Biochemist: The site on this target, the Ostreococcus TFB5 subunit of general transcription and DNA repair factor IIH, poses a mixed chemical problem. Its helices and an adjoining loop set greasy side chains beside charged ones, so a binder has to cover the former without stranding the latter. Ours is a nanobody.

Target: MVSAVHGVMITADVPIKQYILHLNDVAPAERKFVVVDLDARRVLVQPDAVDAIHREIEAFQQSTQYVAPLASAKP

Starting nanobody: QVQLVESGGGLVQVGGSLRLSCVVSGSVSIIYVIGWYRQAPGKRREMVADIYLSGYAYYAGSVKGRFTISRDNAKKTSYLQMNNVKPEDTGVYYCRLFSSGTYWGQGTQVTVSS

The two are predicted to dock like this:
């Protein structure tokens, strides 16, 4: 008998991938979404979590850009 | 290094309102998630609400529609607005944050009296 693991694969650079894992770590049991941590840049997630993950990735990317350029230019 | 200070707890009458605050200080990076948890005597600590970096929030079913979580990223502060409180809301309320690690506050007591 062959068992398969189902989900949506997300490929991202290392900082984004680590952020996704951190979101899963702090989520309560009913909101856990990581199915398989494949490697440094890939993770398989529950399909119904994809929109939430995308939303938080966008916020994270904005914060990274905000912190980096604005912190350097801060008066 | 990182400190979380809850405030705003106290005695509140059934049906009343109370606002809790959690102020984060110290050397902290981006705060990804801030949450509020509570523990009644003899019970396990339970999630009340979480608010994410995006501003998206989750609520326990028992408080949905009555409690509102918010965050002010500039002040590194989270608020929990508790409306229409019930006796079962009594307990110690803890702030939890996720940044470079997970941190907990010491808690603030909320007591709902009739």
């Amino acid at each position: 008998m062959v068992s398969a693991v189902h989900g949506v694969m997300i490929t991202a650079d290392v900082p984004i991938k680590q952020y996704i894992l951190h979101l899963n770590d702090v989520a309560p049991a009913e909101r856990k979404f990581v199915v398989v941590d494949l490697d440094a840049r890939r993770v398989l997630v529950q399909p119904d979590a994809v929109d939430a993950i995308h939303r938080e990735i966008e916020a994270f990317q904005q914060s990274t850009q905000y912190v980096a350029p604005l912190a350097s230019a801060k008066p | 290094q990182v400190q979380l200070v809850e405030s705003g707890g106290g005695l509140v009458q059934v049906g009343g309102s109370l606002r809790l605050s959690c102020v984060v200080s110290g050397s902290v990076s981006i705060i990804y998630v801030i949450g509020w948890y509570r523990q009644a005597p003899g019970k396990r600590r339970e999630m009340v609400a979480d608010i994410y970096l995006s501003g998206y929030a989750y609520y326990a079913g028992s408080v949905k529609g009555r409690f509102t979580i918010s965050r002010d990223n500039a002040k590194k502060t989270s608020y929990l607005q508790m409306n229409n409180v019930k006796p079962e809301d009594t307990g110690v309320y803890y702030c939890r944050l996720f940044s470079s690690g997970t941190y907990w506050g010491q808690g603030t007591q909320v007591t709902v009296s009739s």

Structural biologist: Residues are numbered sequentially along each chain, with no antibody scheme. The structures, and every verdict on whether binding rises, falls or holds, are computed rather than measured. Each mutant is made from, and compared with, the best design so far, which we call the reference.

Biochemist: In CDR2, the binder's Asp50 forms a salt bridge with target Arg31. True or false: D50Y would favor binding.

Structural biologist: False; it is predicted to disfavor binding heavily. No reliable complex emerges, probably because tyrosine removes the arginine's countercharge and adds bulk.

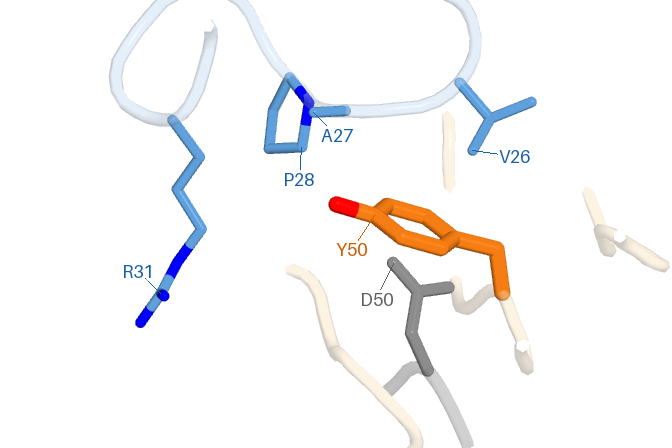
D50Y near target Val26, Pro28 and Arg31; in close-ups the old side chain is gray, the new one orange and target residues blue. Throughout, dashed lines are the polar contacts of just the one model drawn; the text follows the consensus of the predictions, so the two can differ.

Biochemist: Leu53, also in CDR2, rests on target Ala59. Is the L53F mutant a stronger binder?

Structural biologist: No, it is predicted to be weaker. The ring reaches target Ala59, Phe60 and Ser63, and binder Tyr32 picks up target His22, so the contacts don't explain the loss.

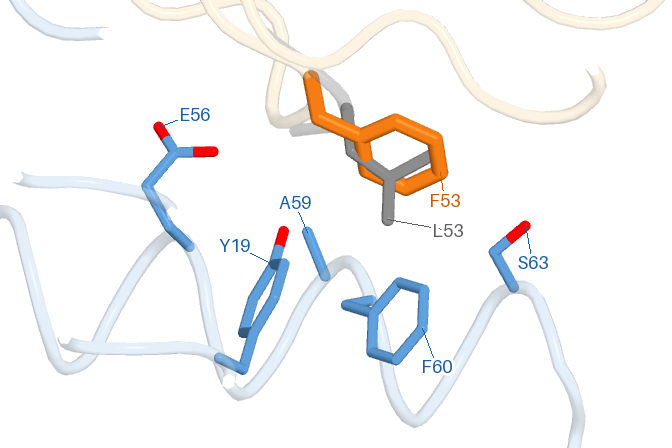
L53F with target Ala59, Phe60 and Ser63.

Biochemist: Tyr32 in CDR1 lies against target Tyr19 and Phe60. How would you classify Y32T?

Structural biologist: Affinity-enhancing, by prediction, and it becomes the reference. Threonine still touches Tyr19 and now contacts and hydrogen-bonds to target His22, while binder Ile30 takes over Phe60. A short side chain with a hydroxyl seems to fit these polar rings better.

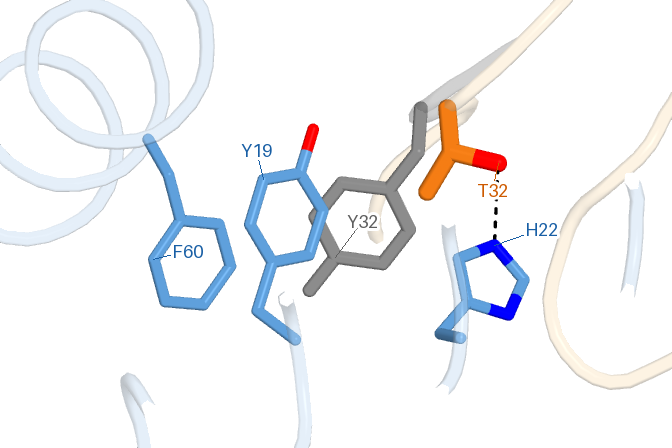
Y32T with target Tyr19, His22 and Phe60.

Biochemist: In CDR3, Phe98 contacts target Val26 and Ser99 grazes target His22. Does F98A with S99D improve binding, or is it a liability?

Structural biologist: It improves predicted binding, and both swaps carry forward. Ala98 still meets Val26, Asp99 only brushes His22 and Val26, and binder Ile30 gains target Thr64. Losing the ring may let the nanobody settle differently, but neither swap can be credited alone.

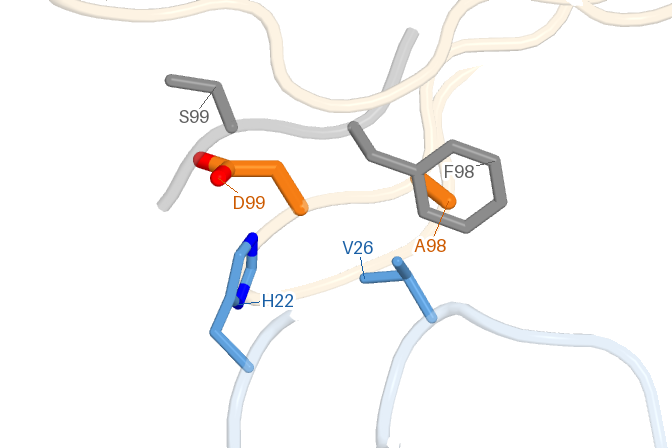
F98A and S99D with target His22 and Val26.

Biochemist: Ser54 in CDR2 touches target Arg55 and hydrogen-bonds to target Glu56 through both side chain and backbone. Does binding get better or worse with S54E?

Structural biologist: Much worse, the prediction says, with no dependable binding mode. Glutamate is longer, cannot donate the hydroxyl's hydrogen bond, and would bring negative charge toward Glu56.

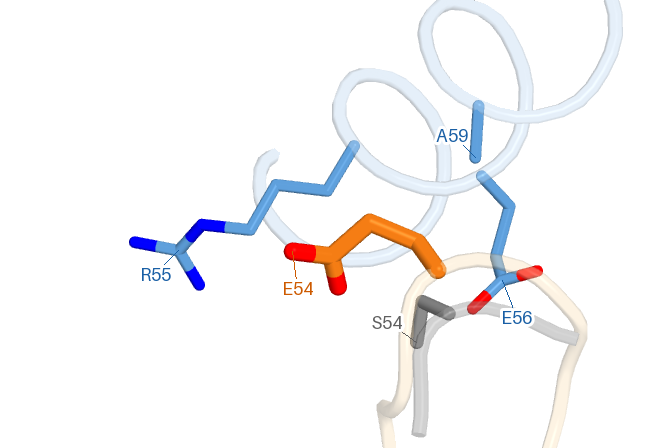
S54E with target Arg55, Glu56 and Ala59.

Biochemist: Does S54N, a neutral swap for that same serine, represent an improvement?

Structural biologist: No, a large predicted regression, again without a trustworthy complex. Charge alone therefore can't be the explanation; serine's size and hydrogen-bond geometry probably matter.

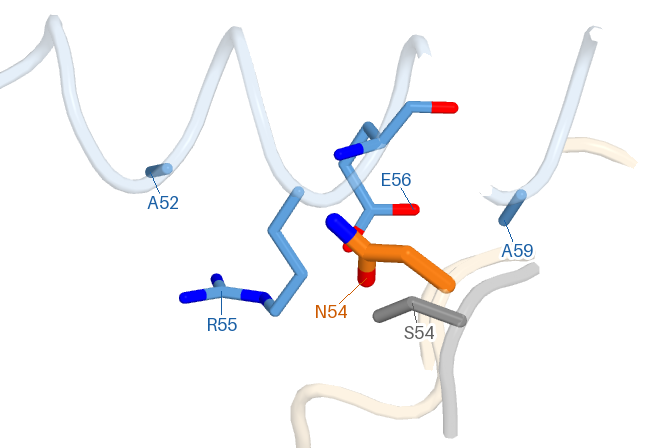
S54N, laid onto the earlier design's pose, with target Arg55 and Glu56.

Biochemist: Back to binder Asp50, the partner of target Arg31. True or false: D50W would favor binding.

Structural biologist: False; computed binding falls sharply, and the nanobody cannot be placed with confidence. A ring can stack on arginine, but here it appears to be no substitute for a carboxylate.

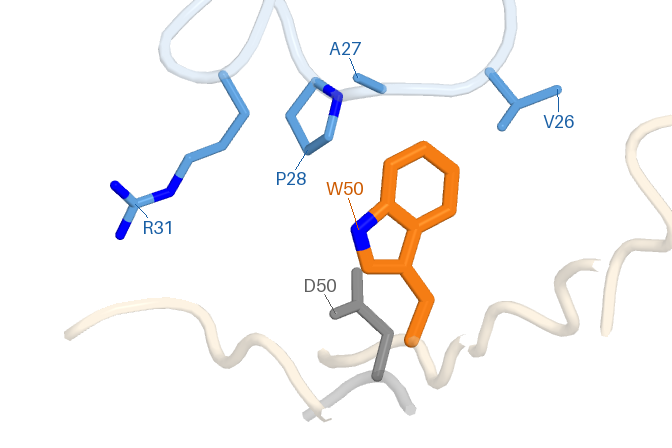
D50W with target Val26, Pro28 and Arg31.

Biochemist: D50N puts a similarly sized amide in place of that salt-bridging acid. Is it a stronger binder?

Structural biologist: No, far weaker in the model. Asn50 merely grazes target Val26, and the interface rearranges. Target Arg31 trades its hydrogen bond with binder Tyr52 for one with binder Tyr56, and binder Thr32 loses target His22. New contacts, from binder Leu53's backbone to target Tyr19 and binder Tyr58 to target Pro28, don't compensate. With size nearly unchanged, the missing charge is the likely cause.

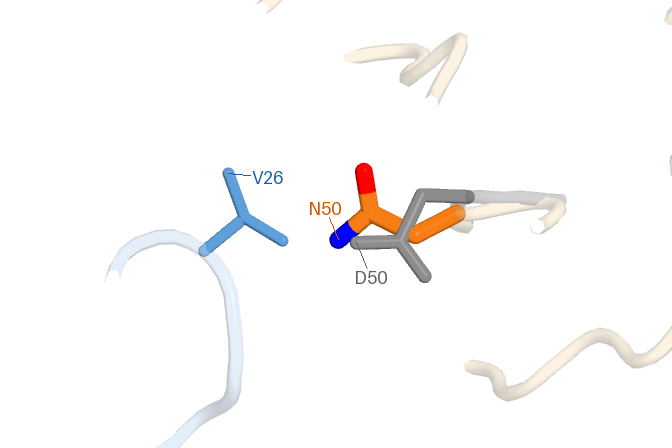
D50N with target Val26, the old binder laid onto the new pose.

Biochemist: Tyr56 in CDR2 leans on target Arg55, and Asp99 in CDR3 brushes target His22 and Val26. How would you classify Y56L with D99Y?

Structural biologist: Affinity-reducing, as computed. Leu56 leaves Arg55 and only skims target Ala52 and Glu56, while Tyr99 hardly reaches His22. Binder Leu53 gains a backbone hydrogen bond to Glu56, but binder Ile30 loses target Thr64. Removing the ring from the arginine may be the cost, though either swap could be responsible.

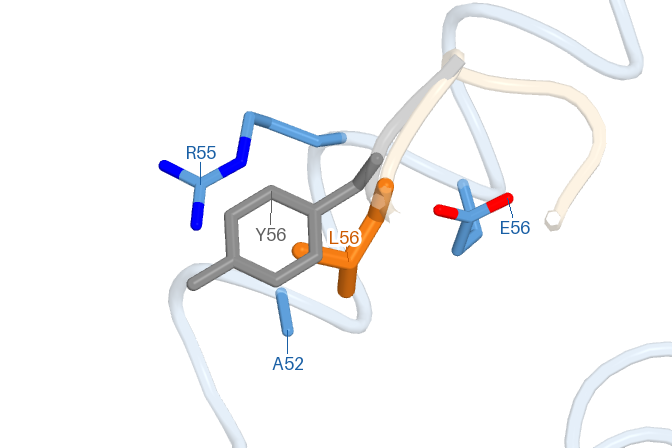
Y56L with target Ala52, Arg55 and Glu56.

Biochemist: Tyr58 in CDR2 lies against target Arg31. Does Y58G help, or is it a liability?

Structural biologist: It is a severe predicted liability. Glycine scarcely meets Arg31, binder Tyr52 loses its hydrogen bond to that arginine, and binder Tyr56 comes off target Arg55. The ring probably holds Arg31 in place, and glycine may also loosen the strand.

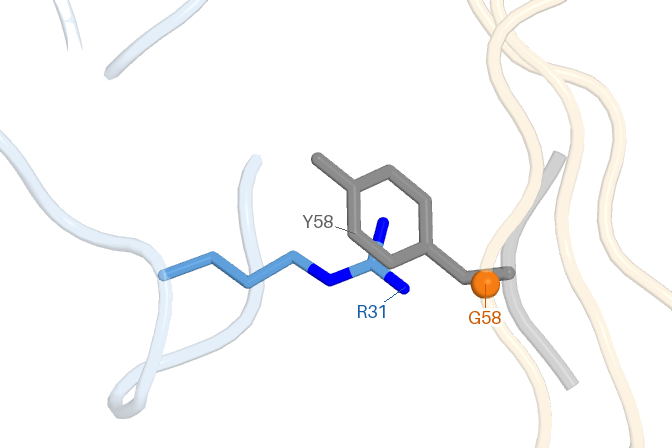
Y58G with target Arg31.

Biochemist: Val33 in CDR1 contacts target Val26. Does binding get better or worse with V33L?

Structural biologist: Better, according to the prediction, so this is the new reference. Leucine keeps the Val26 contact, and binder Thr32 gains a hydrogen bond to target Tyr19. The extra carbon plausibly fills this hydrophobic spot more snugly and adjusts its neighbor.

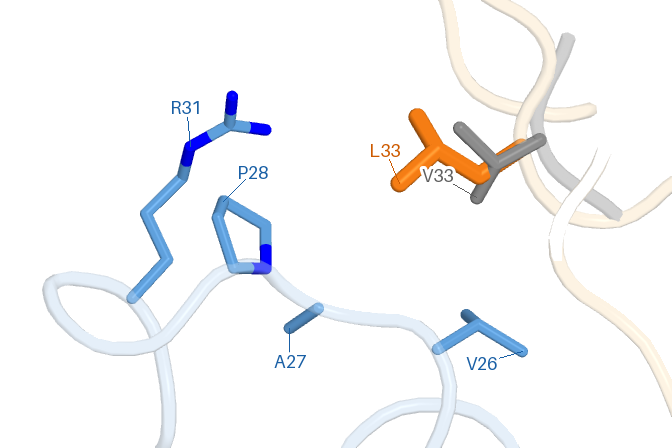
V33L with target Val26, Ala27, Pro28 and Arg31.

Biochemist: Tyr52 in CDR2 touches target Leu23 and Glu56 and hydrogen-bonds to target Arg31, while Ala98 in CDR3 sits on target Val26. Is Y52W with A98W an improvement?

Structural biologist: No, a predicted regression. Trp52 adds target Val26 and Ala27 to its contacts but makes no hydrogen bond to Arg31. Trp98 stays on Val26, and binder Thr32 loses its bond to target Tyr19. The extra surface seems not to repay the lost bonds, though the swaps can't be separated.

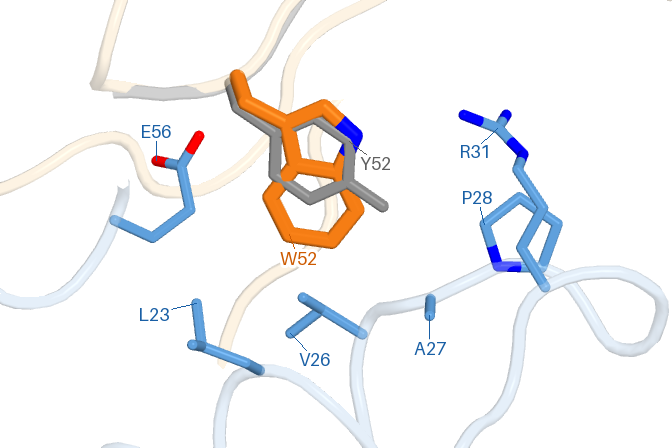
Y52W with target Leu23, Val26, Ala27, Arg31 and Glu56.

Biochemist: Take binder Tyr58 again, lying on target Arg31. True or false: Y58R would favor binding.

Structural biologist: False; it is expected to weaken binding. Arg58 still contacts Arg31 but brings two positive charges together, and binder Tyr52 loses target Leu23. The retained contact may explain why it costs less than glycine does.

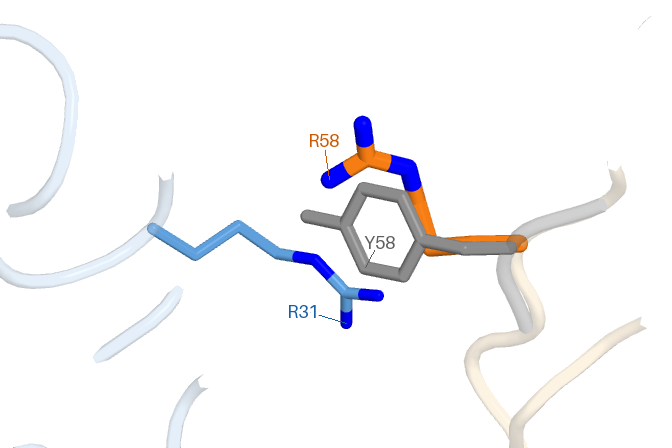
Y58R with target Arg31.

Biochemist: Binder Leu33 rests on target Val26, and binder Ser54 now hydrogen-bonds to both Arg55 and Glu56 of the target. Is L33Q with S54F a stronger binder?

Structural biologist: No, it is modelled as far weaker, with no convincing complex. A polar amide faces a greasy valine and a large ring replaces a small hydroxyl; either could be enough.

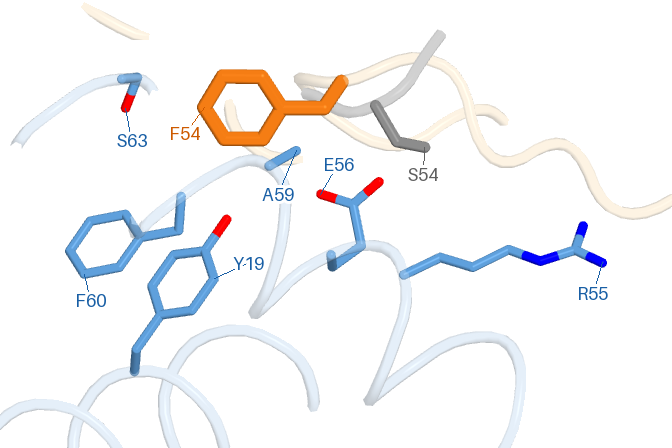
S54F with target Arg55, Glu56, Ala59 and Phe60.

Biochemist: Binder Thr32 hydrogen-bonds to target Tyr19 and His22 and also touches target Val26. How would you classify T32Y, which restores the starting residue?

Structural biologist: Strongly affinity-reducing, by prediction. Tyrosine contacts target Tyr19, His22 and Phe60 but makes neither hydrogen bond, and binder Tyr52 loses target Leu23. This agrees with the forward swap: a compact hydroxyl seems worth more here than aromatic surface.

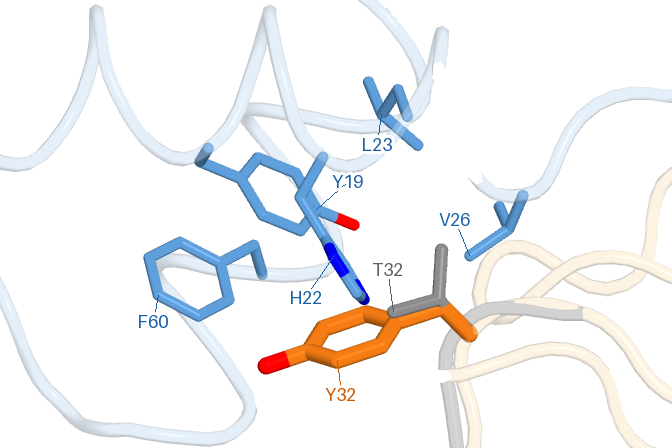
T32Y with target Tyr19, His22, Val26 and Phe60.

Biochemist: Y52F removes only the hydroxyl from binder Tyr52, which touches target Leu23 and Glu56 and bonds to target Arg31. Is that a help or a liability?

Structural biologist: A major liability in the model. The ring keeps Leu23 and Glu56, but the Arg31 bond goes, and binder Thr32 loses its bond to target Tyr19 and its contact with target Val26. That hydroxyl apparently helps position the wider interface.

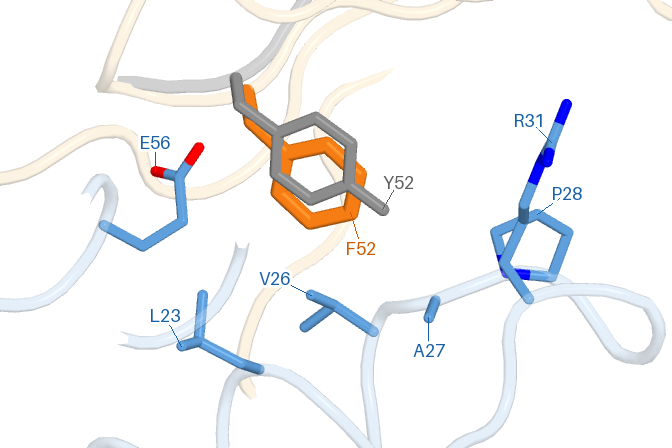
Y52F with target Leu23, Arg31 and Glu56.

Biochemist: Binder Ser54 bonds to target Arg55 and Glu56. Does binding get better or worse with S54D?

Structural biologist: Far worse, as computed, and no reliable arrangement appears. Aspartate could in principle pair with Arg55, but it is bulkier than serine and cannot donate a side-chain hydrogen bond to Glu56.

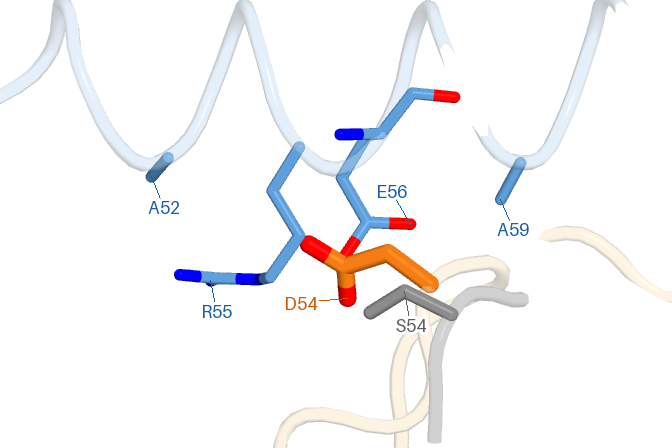
S54D, laid onto the earlier design's pose, with target Arg55 and Glu56.

Biochemist: S54V with Y58R replaces both that hydrogen-bonding serine and the ring on target Arg31. Is it an improvement?

Structural biologist: No, a steep predicted regression, without a credible complex. Y58R alone is milder, which suggests that valine, branched and lacking a hydroxyl, adds damage of its own.

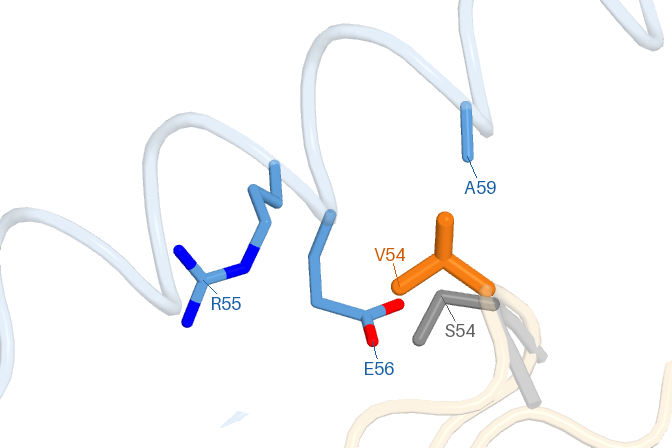
S54V with target Arg55, Glu56 and Ala59.

Biochemist: Binder Leu53 now covers target Ala59 and Phe60, and binder Tyr56 leans on target Arg55. True or false: L53K with Y56F would favor binding.

Structural biologist: False; predicted binding drops a long way. Lys53 only skims target Tyr19, Glu56, Ala59 and Ser63, Phe56 stays on Arg55, and binder Thr32 loses its bond to Tyr19. A charge on that hydrophobic patch is the likelier culprit, but neither swap is isolated.

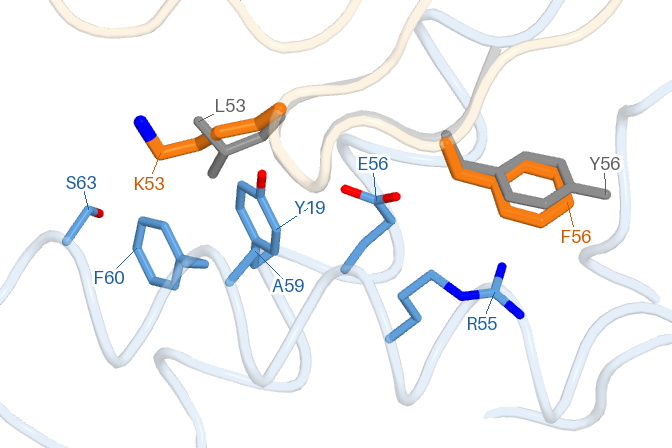
L53K and Y56F with target Arg55, Glu56, Ala59 and Phe60.

Biochemist: Which design comes out best overall?

Structural biologist: The one carrying Y32T, V33L, F98A and S99D. Its interface is modelled with confidence, and it is predicted to bind far better than the starting nanobody.

Final nanobody: QVQLVESGGGLVQVGGSLRLSCVVSGSVSIITLIGWYRQAPGKRREMVADIYLSGYAYYAGSVKGRFTISRDNAKKTSYLQMNNVKPEDTGVYYCRLADSGTYWGQGTQVTVSS

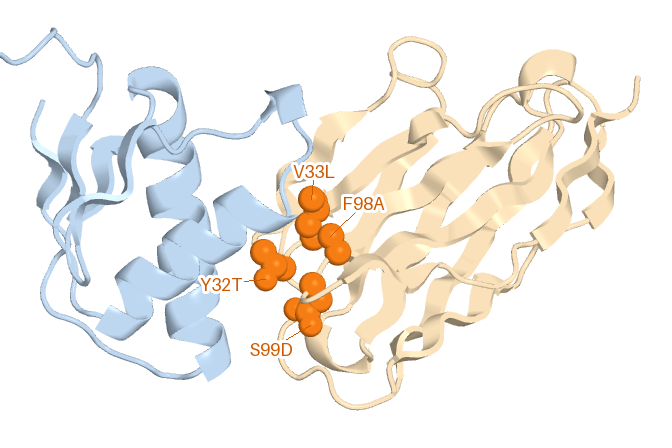
The final complex, target pale blue and binder pale orange, with side chains that differ from the start as orange spheres.

Biochemist: So what does this target want from a binder?

Structural biologist: The predictions favor a precise polar core in CDR2. Target Arg31 is best served by the binder's Asp50 charge, Tyr52 hydroxyl and Tyr58 ring. Target Arg55 and Glu56 favor the small hydroxyl of binder Ser54, with Tyr56 alongside.

Around that core, they favor modest side chains on the binder: Thr32 bonding to target Tyr19 and His22, Leu33 on target Val26, Leu53 on target Ala59 and Phe60, and Ile30 on target Phe60 and Thr64. Ala98 and Asp99 are supported only as a pair.

They argue against removing the charge at binder position 50 or the hydroxyl at 52, enlarging Ser54, putting glycine or a positive charge at 58, and placing aromatic rings at 32 or 53. On this surface, well-placed charges and hydrogen bonds appear to count for more than added bulk.